Side-chain swaps in a nanobody designed against RsfS

The target is ribosomal silencing factor RsfS: MKPRSSKTLAINIAKIASEKLASTILILELKNVESAPADYFVICSTHSQPQTKSVFDEIYYQIKNLGITLPKIEGLDSLDWILLDYFDVVVHVMTEEARNFYKLEKLWSDAKFFTLDEENKPISFKRENLKKMFSAPTV

The starting nanobody, numbered sequentially along its chain, is: QVQLVESGGGLVQSGDSLRLSCTASGRSGRILIMGWYRQAPGKRRELVADILGDRLTRYADSVKGRFTISRDNTKDTVYLQMNSLKPEDTAVYYCNAFVARDLEEYWGKGTQVTVSS

The predicted pose of the binder on its target:
């Protein structure tokens, strides 16, 4: 079914990323953030450049098949950080290294944050818990 | 290896405008972020504005509504239009670029902006 809203599009994209085993999936609602360039960001992490490509390919394919206007794409030449700009929704598929280097969530700290629960449903996420997501031990 | 060359700095009076530009050369991949930082004497370098891709702009609160960042990707050039300048805007302004390939960040040498009252 074609998404009718930017929120539904963002959630669909996050679900696709989850199905492709992307990690640290966050949805940032920017509607009430002054001068924000979009309604939503969807941000997810990958463990490798090949996974980044795989996640990107699946998002691109599935969203195109829903009849959504094709996004502007940046970063295909490096695969460390691919941006899919659907105008109202901007998707960031990033290796863990790129994600930790830039910490986009920290730069947009006034956003409302959501993640997906075990049933791929959006649940609210408190910004102060971001440190737990990025500073967790590797053991 | 990317080199960044800033231009457009100078001495102006409060209320004046300036336009900074910065051109990147020597890149081997897409420059994902271009932007401007500034450092006043005795202060830490702080973000002024940056642009991710060709339209995803971000501004420091102190410059919102007065400064506009824009980018011409065909020339690898970023611009900062600075309107309604205040003495508090006095600083060295540094161009910054991020190339996502290998997570490489580059800095210009800086251009002085001085705003007298």
């Amino acid at each position: 079914m074609k998404p009718r809203s930017s929120k539904t599009l963002a959630i669909n994209i996050a679900k696709i990323a989850s199905e492709k085993l992307a990690s640290t999936i966050l949805i940032l609602e920017l509607k009430n953030v002054e001068s924000a360039p979009a309604d939503y960001f969807v941000i997810c992490s990958t463990h490798s450049q090949p996974q980044t490509k795989s996640v990107f390919d699946e998002i691109y394919y599935q969203i195109k098949n829903l009849g959504i206007t094709l996004p502007k794409i940046e970063g295909l030449d490096s695969l460390d950080w691919i941006l899919l700009d659907y105008f109202d929704v901007v998707v960031h598929v990033m290796t863990e290294e790129a994600r930790n280097f830039y910490k986009l969530e920290k730069l947009w700290s006034d956003a409302k944050f959501f993640t997906l629960d075990e049933e791929n449903k959006p649940i609210s996420f408190k910004r102060e818990n971001l440190k737990k997501m990025f500073s967790a031990p590797t053991v | 290896q990317v080199q960044l060359v800033e231009s457009g700095g100078g001495l102006v009076q409060s209320g004046d405008s300036l336009r900074l530009s910065c051109t990147a050369s020597g890149r081997s991949g897409r420059i994902l972020i271009m932007g401007w930082y500034r450092q006043a004497p005795g202060k830490r370098r702080e973000l002024v504005a940056d642009i991710l891709g060709d339209r995803l702009t971000r501004y420091a609160d102190s410059v919102k509504g007065r400064f506009t960042i824009s980018r011409d990707n065909t020339k690898d050039t970023v611009y900062l239009q600075m309107n309604s300048l205040k003495p508090e805007d006095t600083a060295v302004y540094y161009c910054n670029a991020f190339v996502a390939r290998d997570l490489e960040e580059y800095w210009g040498k800086g251009t002085q902006v001085t705003v007298s009252s």

All structures and binding effects here come from computation, not from measurement.

The binder's L103, in CDR3, rests against E97 and A98 on a target helix. What does L103S do?

Prediction: The swap is predicted to weaken binding, so the starting design remains the incumbent. The variant cannot be placed reliably on the target. Serine is probably too small and polar to cover the helix as leucine does.

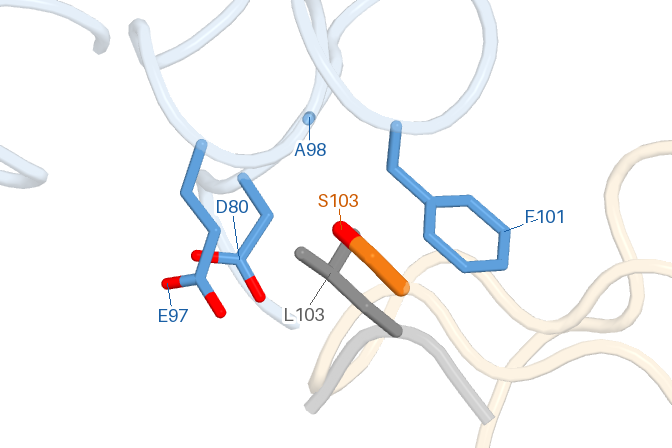
L103S near target D80, E97, A98 and F101, with the old side chain gray, the new one orange and target residues blue. Dashes in these pictures mark polar contacts in a single prediction; the description keeps to bonds found in a majority of the models.

In CDR1, the binder's R30 forms a salt bridge with target E74, and its backbone hydrogen-bonds to target D77. How does R30Q fare?

Prediction: This variant is expected to be a stronger binder and becomes the incumbent. Q30 lies against E74, hydrogen-bonds to it and to the backbone of target G75, and keeps the bond to D77. A shorter, neutral amide may fit this edge better than arginine.

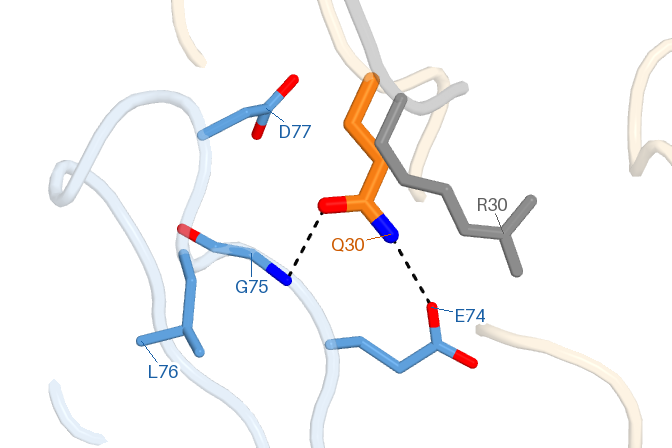
R30Q beside target E74, G75, L76 and D77.

With Q30 in place, the binder's L103 touches target E97, A98 and F101. What about L103N, which puts in an amide of roughly leucine's size?

Prediction: It is predicted to bind far worse, and leucine stays. No dependable binding arrangement emerges. Taken with serine, asparagine suggests that this position needs a nonpolar surface.

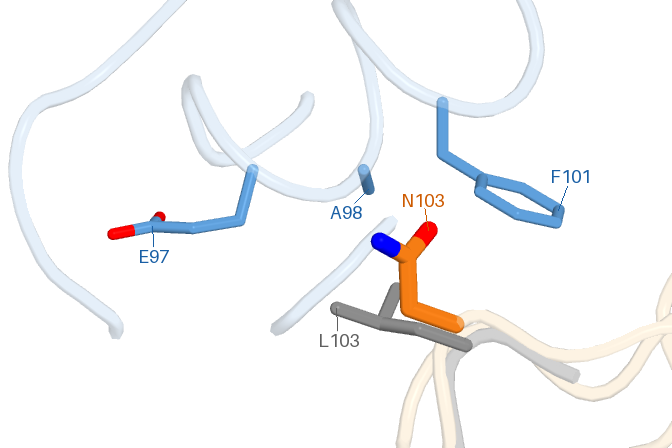
L103N with target E97, A98 and F101.

The binder's F98, in CDR3, sits among the target's aromatic W81, F101 and Y102. What follows from F98L?

Prediction: The swap is predicted to be damaging and is dropped. How the variant would sit is uncertain, but a flat ring plausibly fills this aromatic patch better than a smaller, branched side chain.

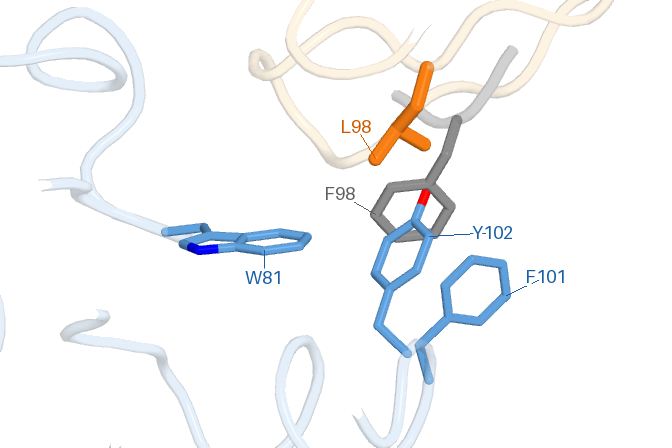
F98L among target W81, F101 and Y102.

In CDR2, the binder's R55 pairs with the charge of target D85, lies against target F87, and hydrogen-bonds to the target backbone at P37 and F87. Where does R55T leave the design?

Prediction: It is expected to be a much weaker binder, so arginine remains. The modelled complex is too uncertain to give contacts. Threonine presumably lacks both the reach for those backbone groups and the charge for D85.

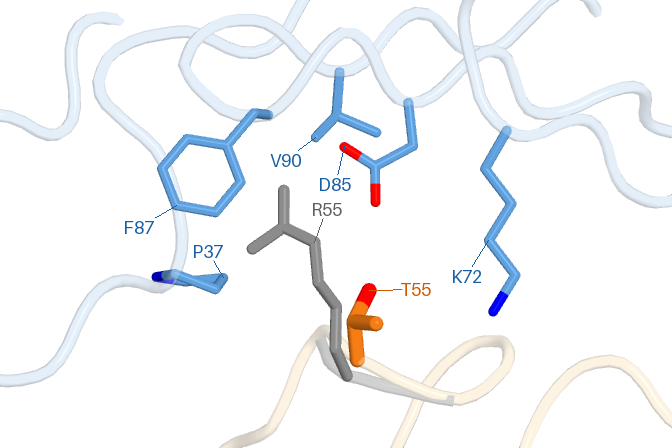
R55T laid onto the earlier design's pose, with target P37, K72, D85, F87 and V90.

Next door, the binder's L56 nestles against target P37 and V90. What happens with L56K?

Prediction: Lysine is predicted to weaken binding greatly and is not kept. The variant finds no convincing placement. A likely cause is the cost of stripping water from a charged group beside nonpolar side chains.

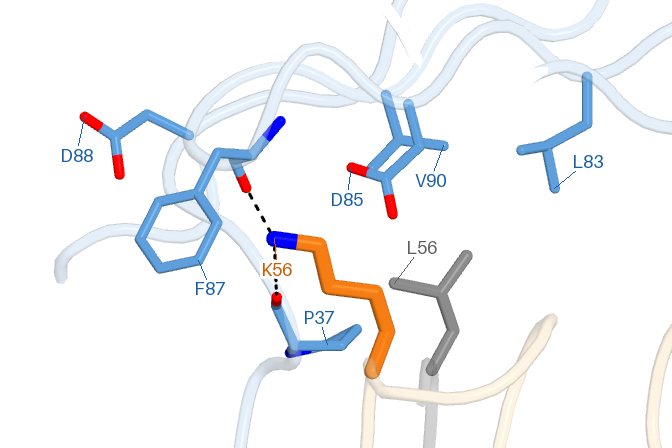
L56K near target P37, L83, D85, F87, D88 and V90.

And what if L56D presents the opposite charge where leucine meets target P37 and V90?

Prediction: This variant is also predicted to bind far worse, and L56 stays. Again its position on the target is unresolved. Since either charge does harm, the simplest inference is that this spot favors a hydrophobic residue.

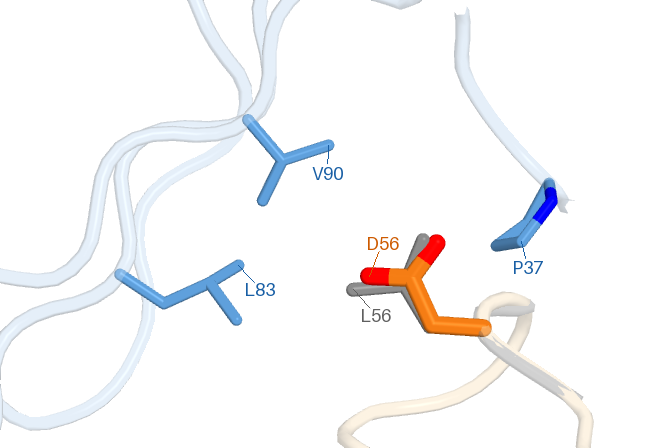
L56D overlaid on the earlier design's pose, with target P37, L83 and V90.

The binder's I33, in CDR1, leans on the rings of target W81 and Y102. What should we expect of I33D?

Prediction: The swap is predicted to be severely damaging, and the incumbent stands. There is no trustworthy structure to inspect, but a small, strongly hydrated carboxylate is probably a poor partner for these ring faces.

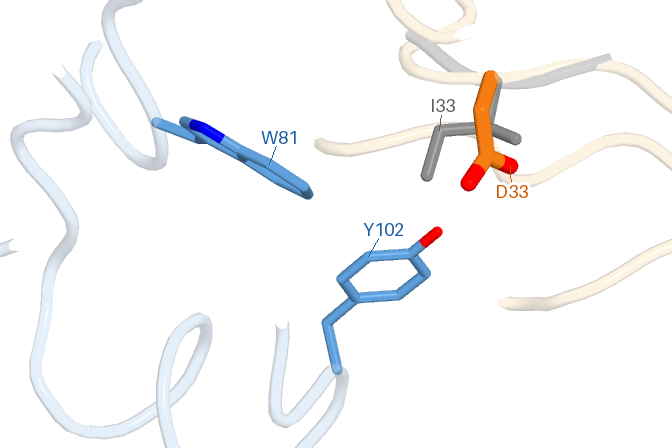
I33D placed on the earlier design's pose, with target W81 and Y102.

In CDR3, the binder's A100 only grazes target D80 and W81. What comes of a larger side chain, with A100H?

Prediction: The variant is expected to be a weaker binder, so alanine is retained. H100 meets target G75, and the binder's L103 gains contact with target D80. However, the binder's Q30 loses its hydrogen bonds to the G75 backbone and to D77. Histidine may crowd that target loop, costing more than its new contact returns.

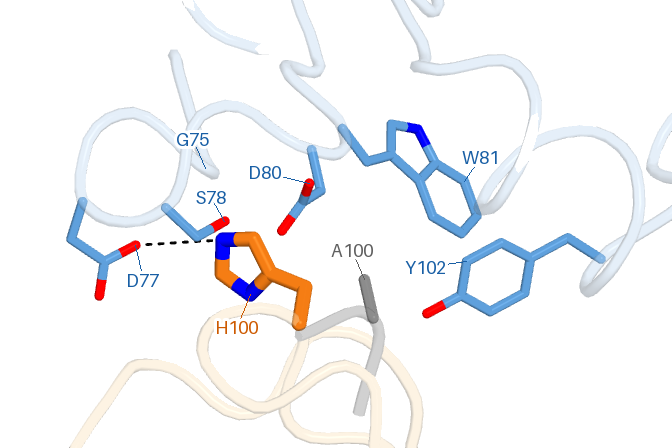
A100H with target G75, D77, S78, D80, W81 and Y102.

The binder's D54, in CDR2, presses against target K72 and forms a salt bridge with it, while lying near the like charge of target E74. What does D54E change?

Prediction: The swap is predicted to strengthen binding and joins R30Q in the incumbent. E54 keeps the salt bridge, though not the close packing on K72, and its backbone now hydrogen-bonds to E74. The like charges remain close, so relief of repulsion is an unlikely explanation. The extra length may instead let the backbone settle while the carboxylate still reaches K72.

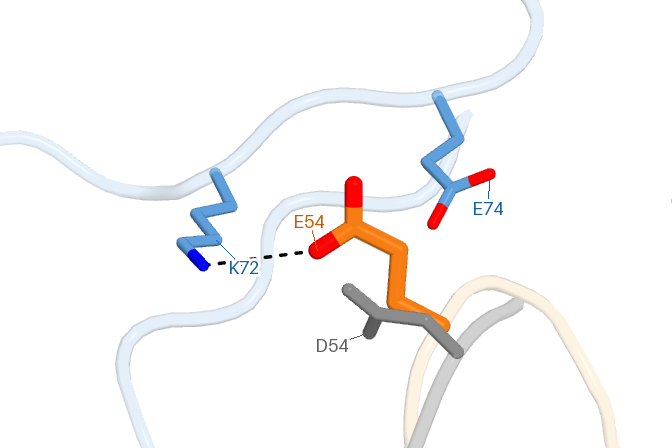
D54E beside target K72 and E74.

The binder's D102, in CDR3, has no consistent partner on the target. How does the same lengthening, D102E, play out here?

Prediction: The variant is predicted to bind much worse and is set aside. E102 merely brushes target D80. Elsewhere, the binder's R101 loses its salt bridge and hydrogen bond with target D77, and the binder's R58 loses contact with target W108. D102 may help shape its loop, though the contacts at this position do not explain so large an effect.

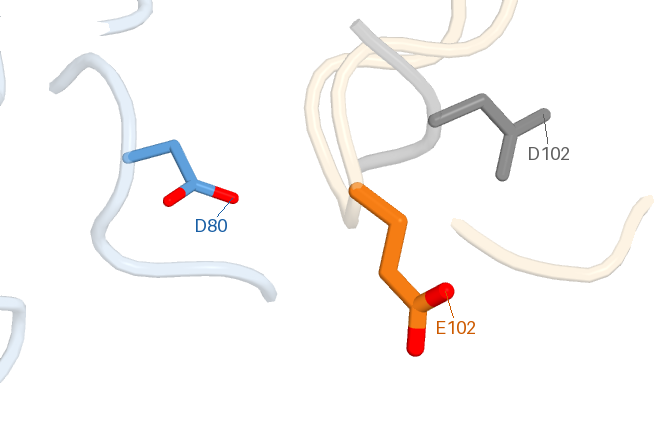
D102E next to target D80.

Return to the binder's R55, with its salt bridge to target D85, its packing against target F87 and its bonds to the target backbone at P37 and F87. What does a ring do here, in R55H?

Prediction: Histidine is predicted to be highly damaging, and R55 stays. The variant yields no reliable complex. Like threonine, histidine is shorter than arginine, and it is mostly uncharged, which again points to a need for reach and positive charge.

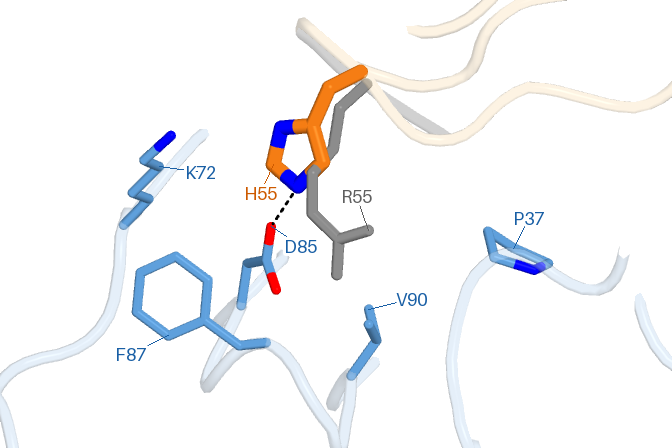
R55H with target P37, K72, D85, F87 and V90.

In the incumbent, which now carries E54, the binder's F98 touches target W81 and F101. How does F98L fare in this setting?

Prediction: Here it is predicted to weaken binding sharply, so phenylalanine remains. L98 still touches W81 and F101, and the binder's Q30 gains packing against target E74. But the binder's E54 loses its backbone bond to E74, and its R101 loses both the salt bridge to target D77 and contact with target S78. Both tests of leucine suggest that the ring matters, perhaps by holding neighboring loops in position.

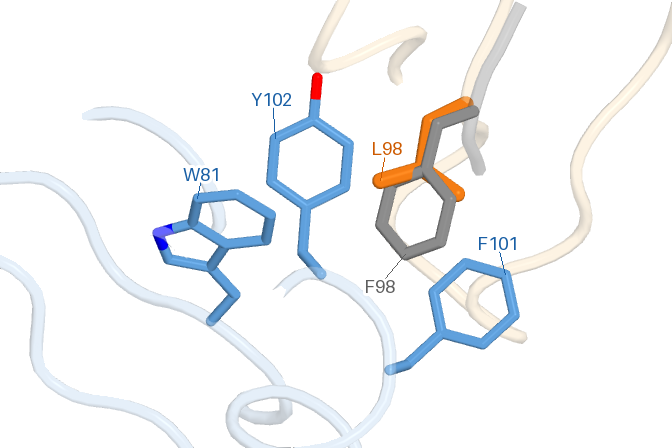
F98L in the design carrying E54, with target W81, F101 and Y102.

The binder's G29, in CDR1, makes only glancing contact with target D77. What happens when G29F puts a bulky ring there?

Prediction: The swap is predicted to be advantageous, and this variant becomes the incumbent. F29 lies against target D77 and S78, while the binder's F98 regains target Y102. The binder's R101 gives up its bonds to D77, instead hydrogen-bonding to the S78 backbone and meeting target D80. The gain may come from the newly covered loop surface, from this rearrangement, or from both.

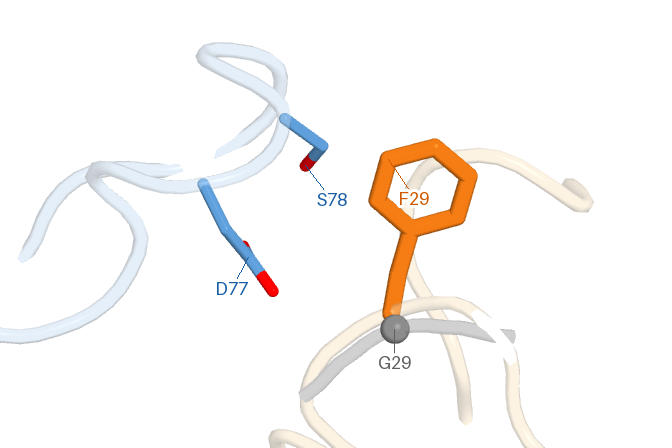
G29F beside target D77 and S78.

The binder's R101, in CDR3, now lies along target S78 and D80, hydrogen-bonding to the S78 backbone and forming a salt bridge with D80. What is the effect of R101K, which keeps the charge?

Prediction: The variant is predicted to bind worse, so arginine is kept. K101 retains only the packing against S78. The binder's Q30 gains packing against target E74, but its F29 parts from S78 and its F98 from target Y102. Arginine's broad guanidinium group can probably engage backbone and carboxylate together in a way that lysine's amine cannot.

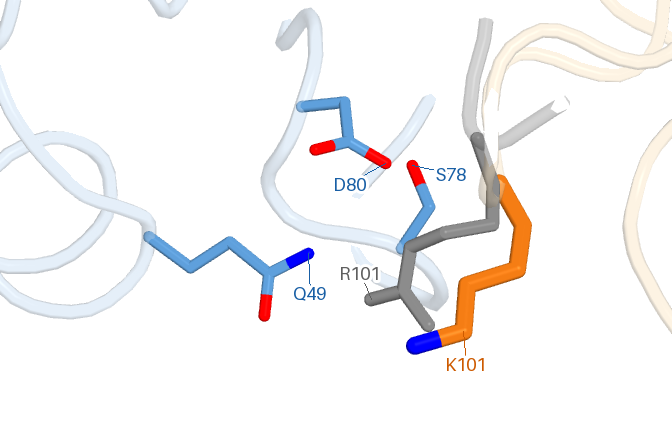
R101K with target Q49, S78 and D80.

The best design overall carries R30Q, D54E and G29F. It is expected to be a much stronger binder than the starting nanobody, although confidence in its modelled interface is only moderate.

Its sequence is: QVQLVESGGGLVQSGDSLRLSCTASGRSFQILIMGWYRQAPGKRRELVADILGERLTRYADSVKGRFTISRDNTKDTVYLQMNSLKPEDTAVYYCNAFVARDLEEYWGKGTQVTVSS

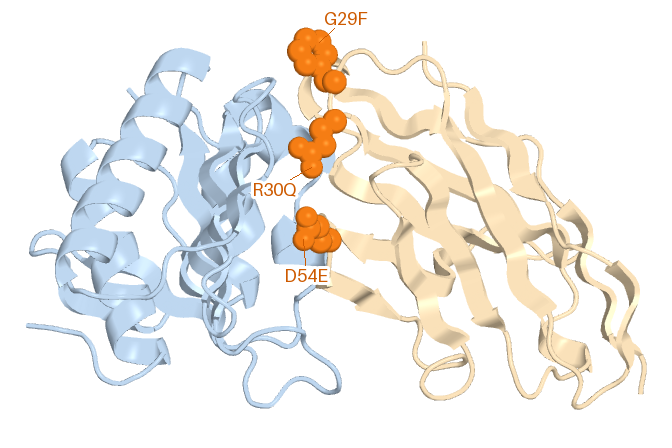
The whole final complex, with the target pale blue, the binder pale orange and the side chains that differ from the start as orange spheres.

So what does RsfS want from a binder? The predictions favor a hydrophobic center, with the binder's L32, I33, L52 and F98 gathered around target W81, and a ring preferred to leucine at binder position 98. They also favor nonpolar side chains at binder position 56, against target P37 and V90, and at 103, against the target helix bearing A98 and F101. The binder's L32 and L52 are untested, as is its R58, which rests on target L107 and W108.

Around that center, the predictions favor arginine at binder positions 55 and 101, where it can reach both a target carboxylate and the target backbone. They favor glutamine at 30 for target E74 and G75, glutamate at 54 for target K72, and phenylalanine at 29 over target D77 and S78. They argue against charge at binder position 56, aspartate at 33, small polar residues at 103 and histidine at 100. They also counsel care with conservative swaps, since aspartate to glutamate is predicted to strengthen binding at 54 and to weaken it greatly at 102.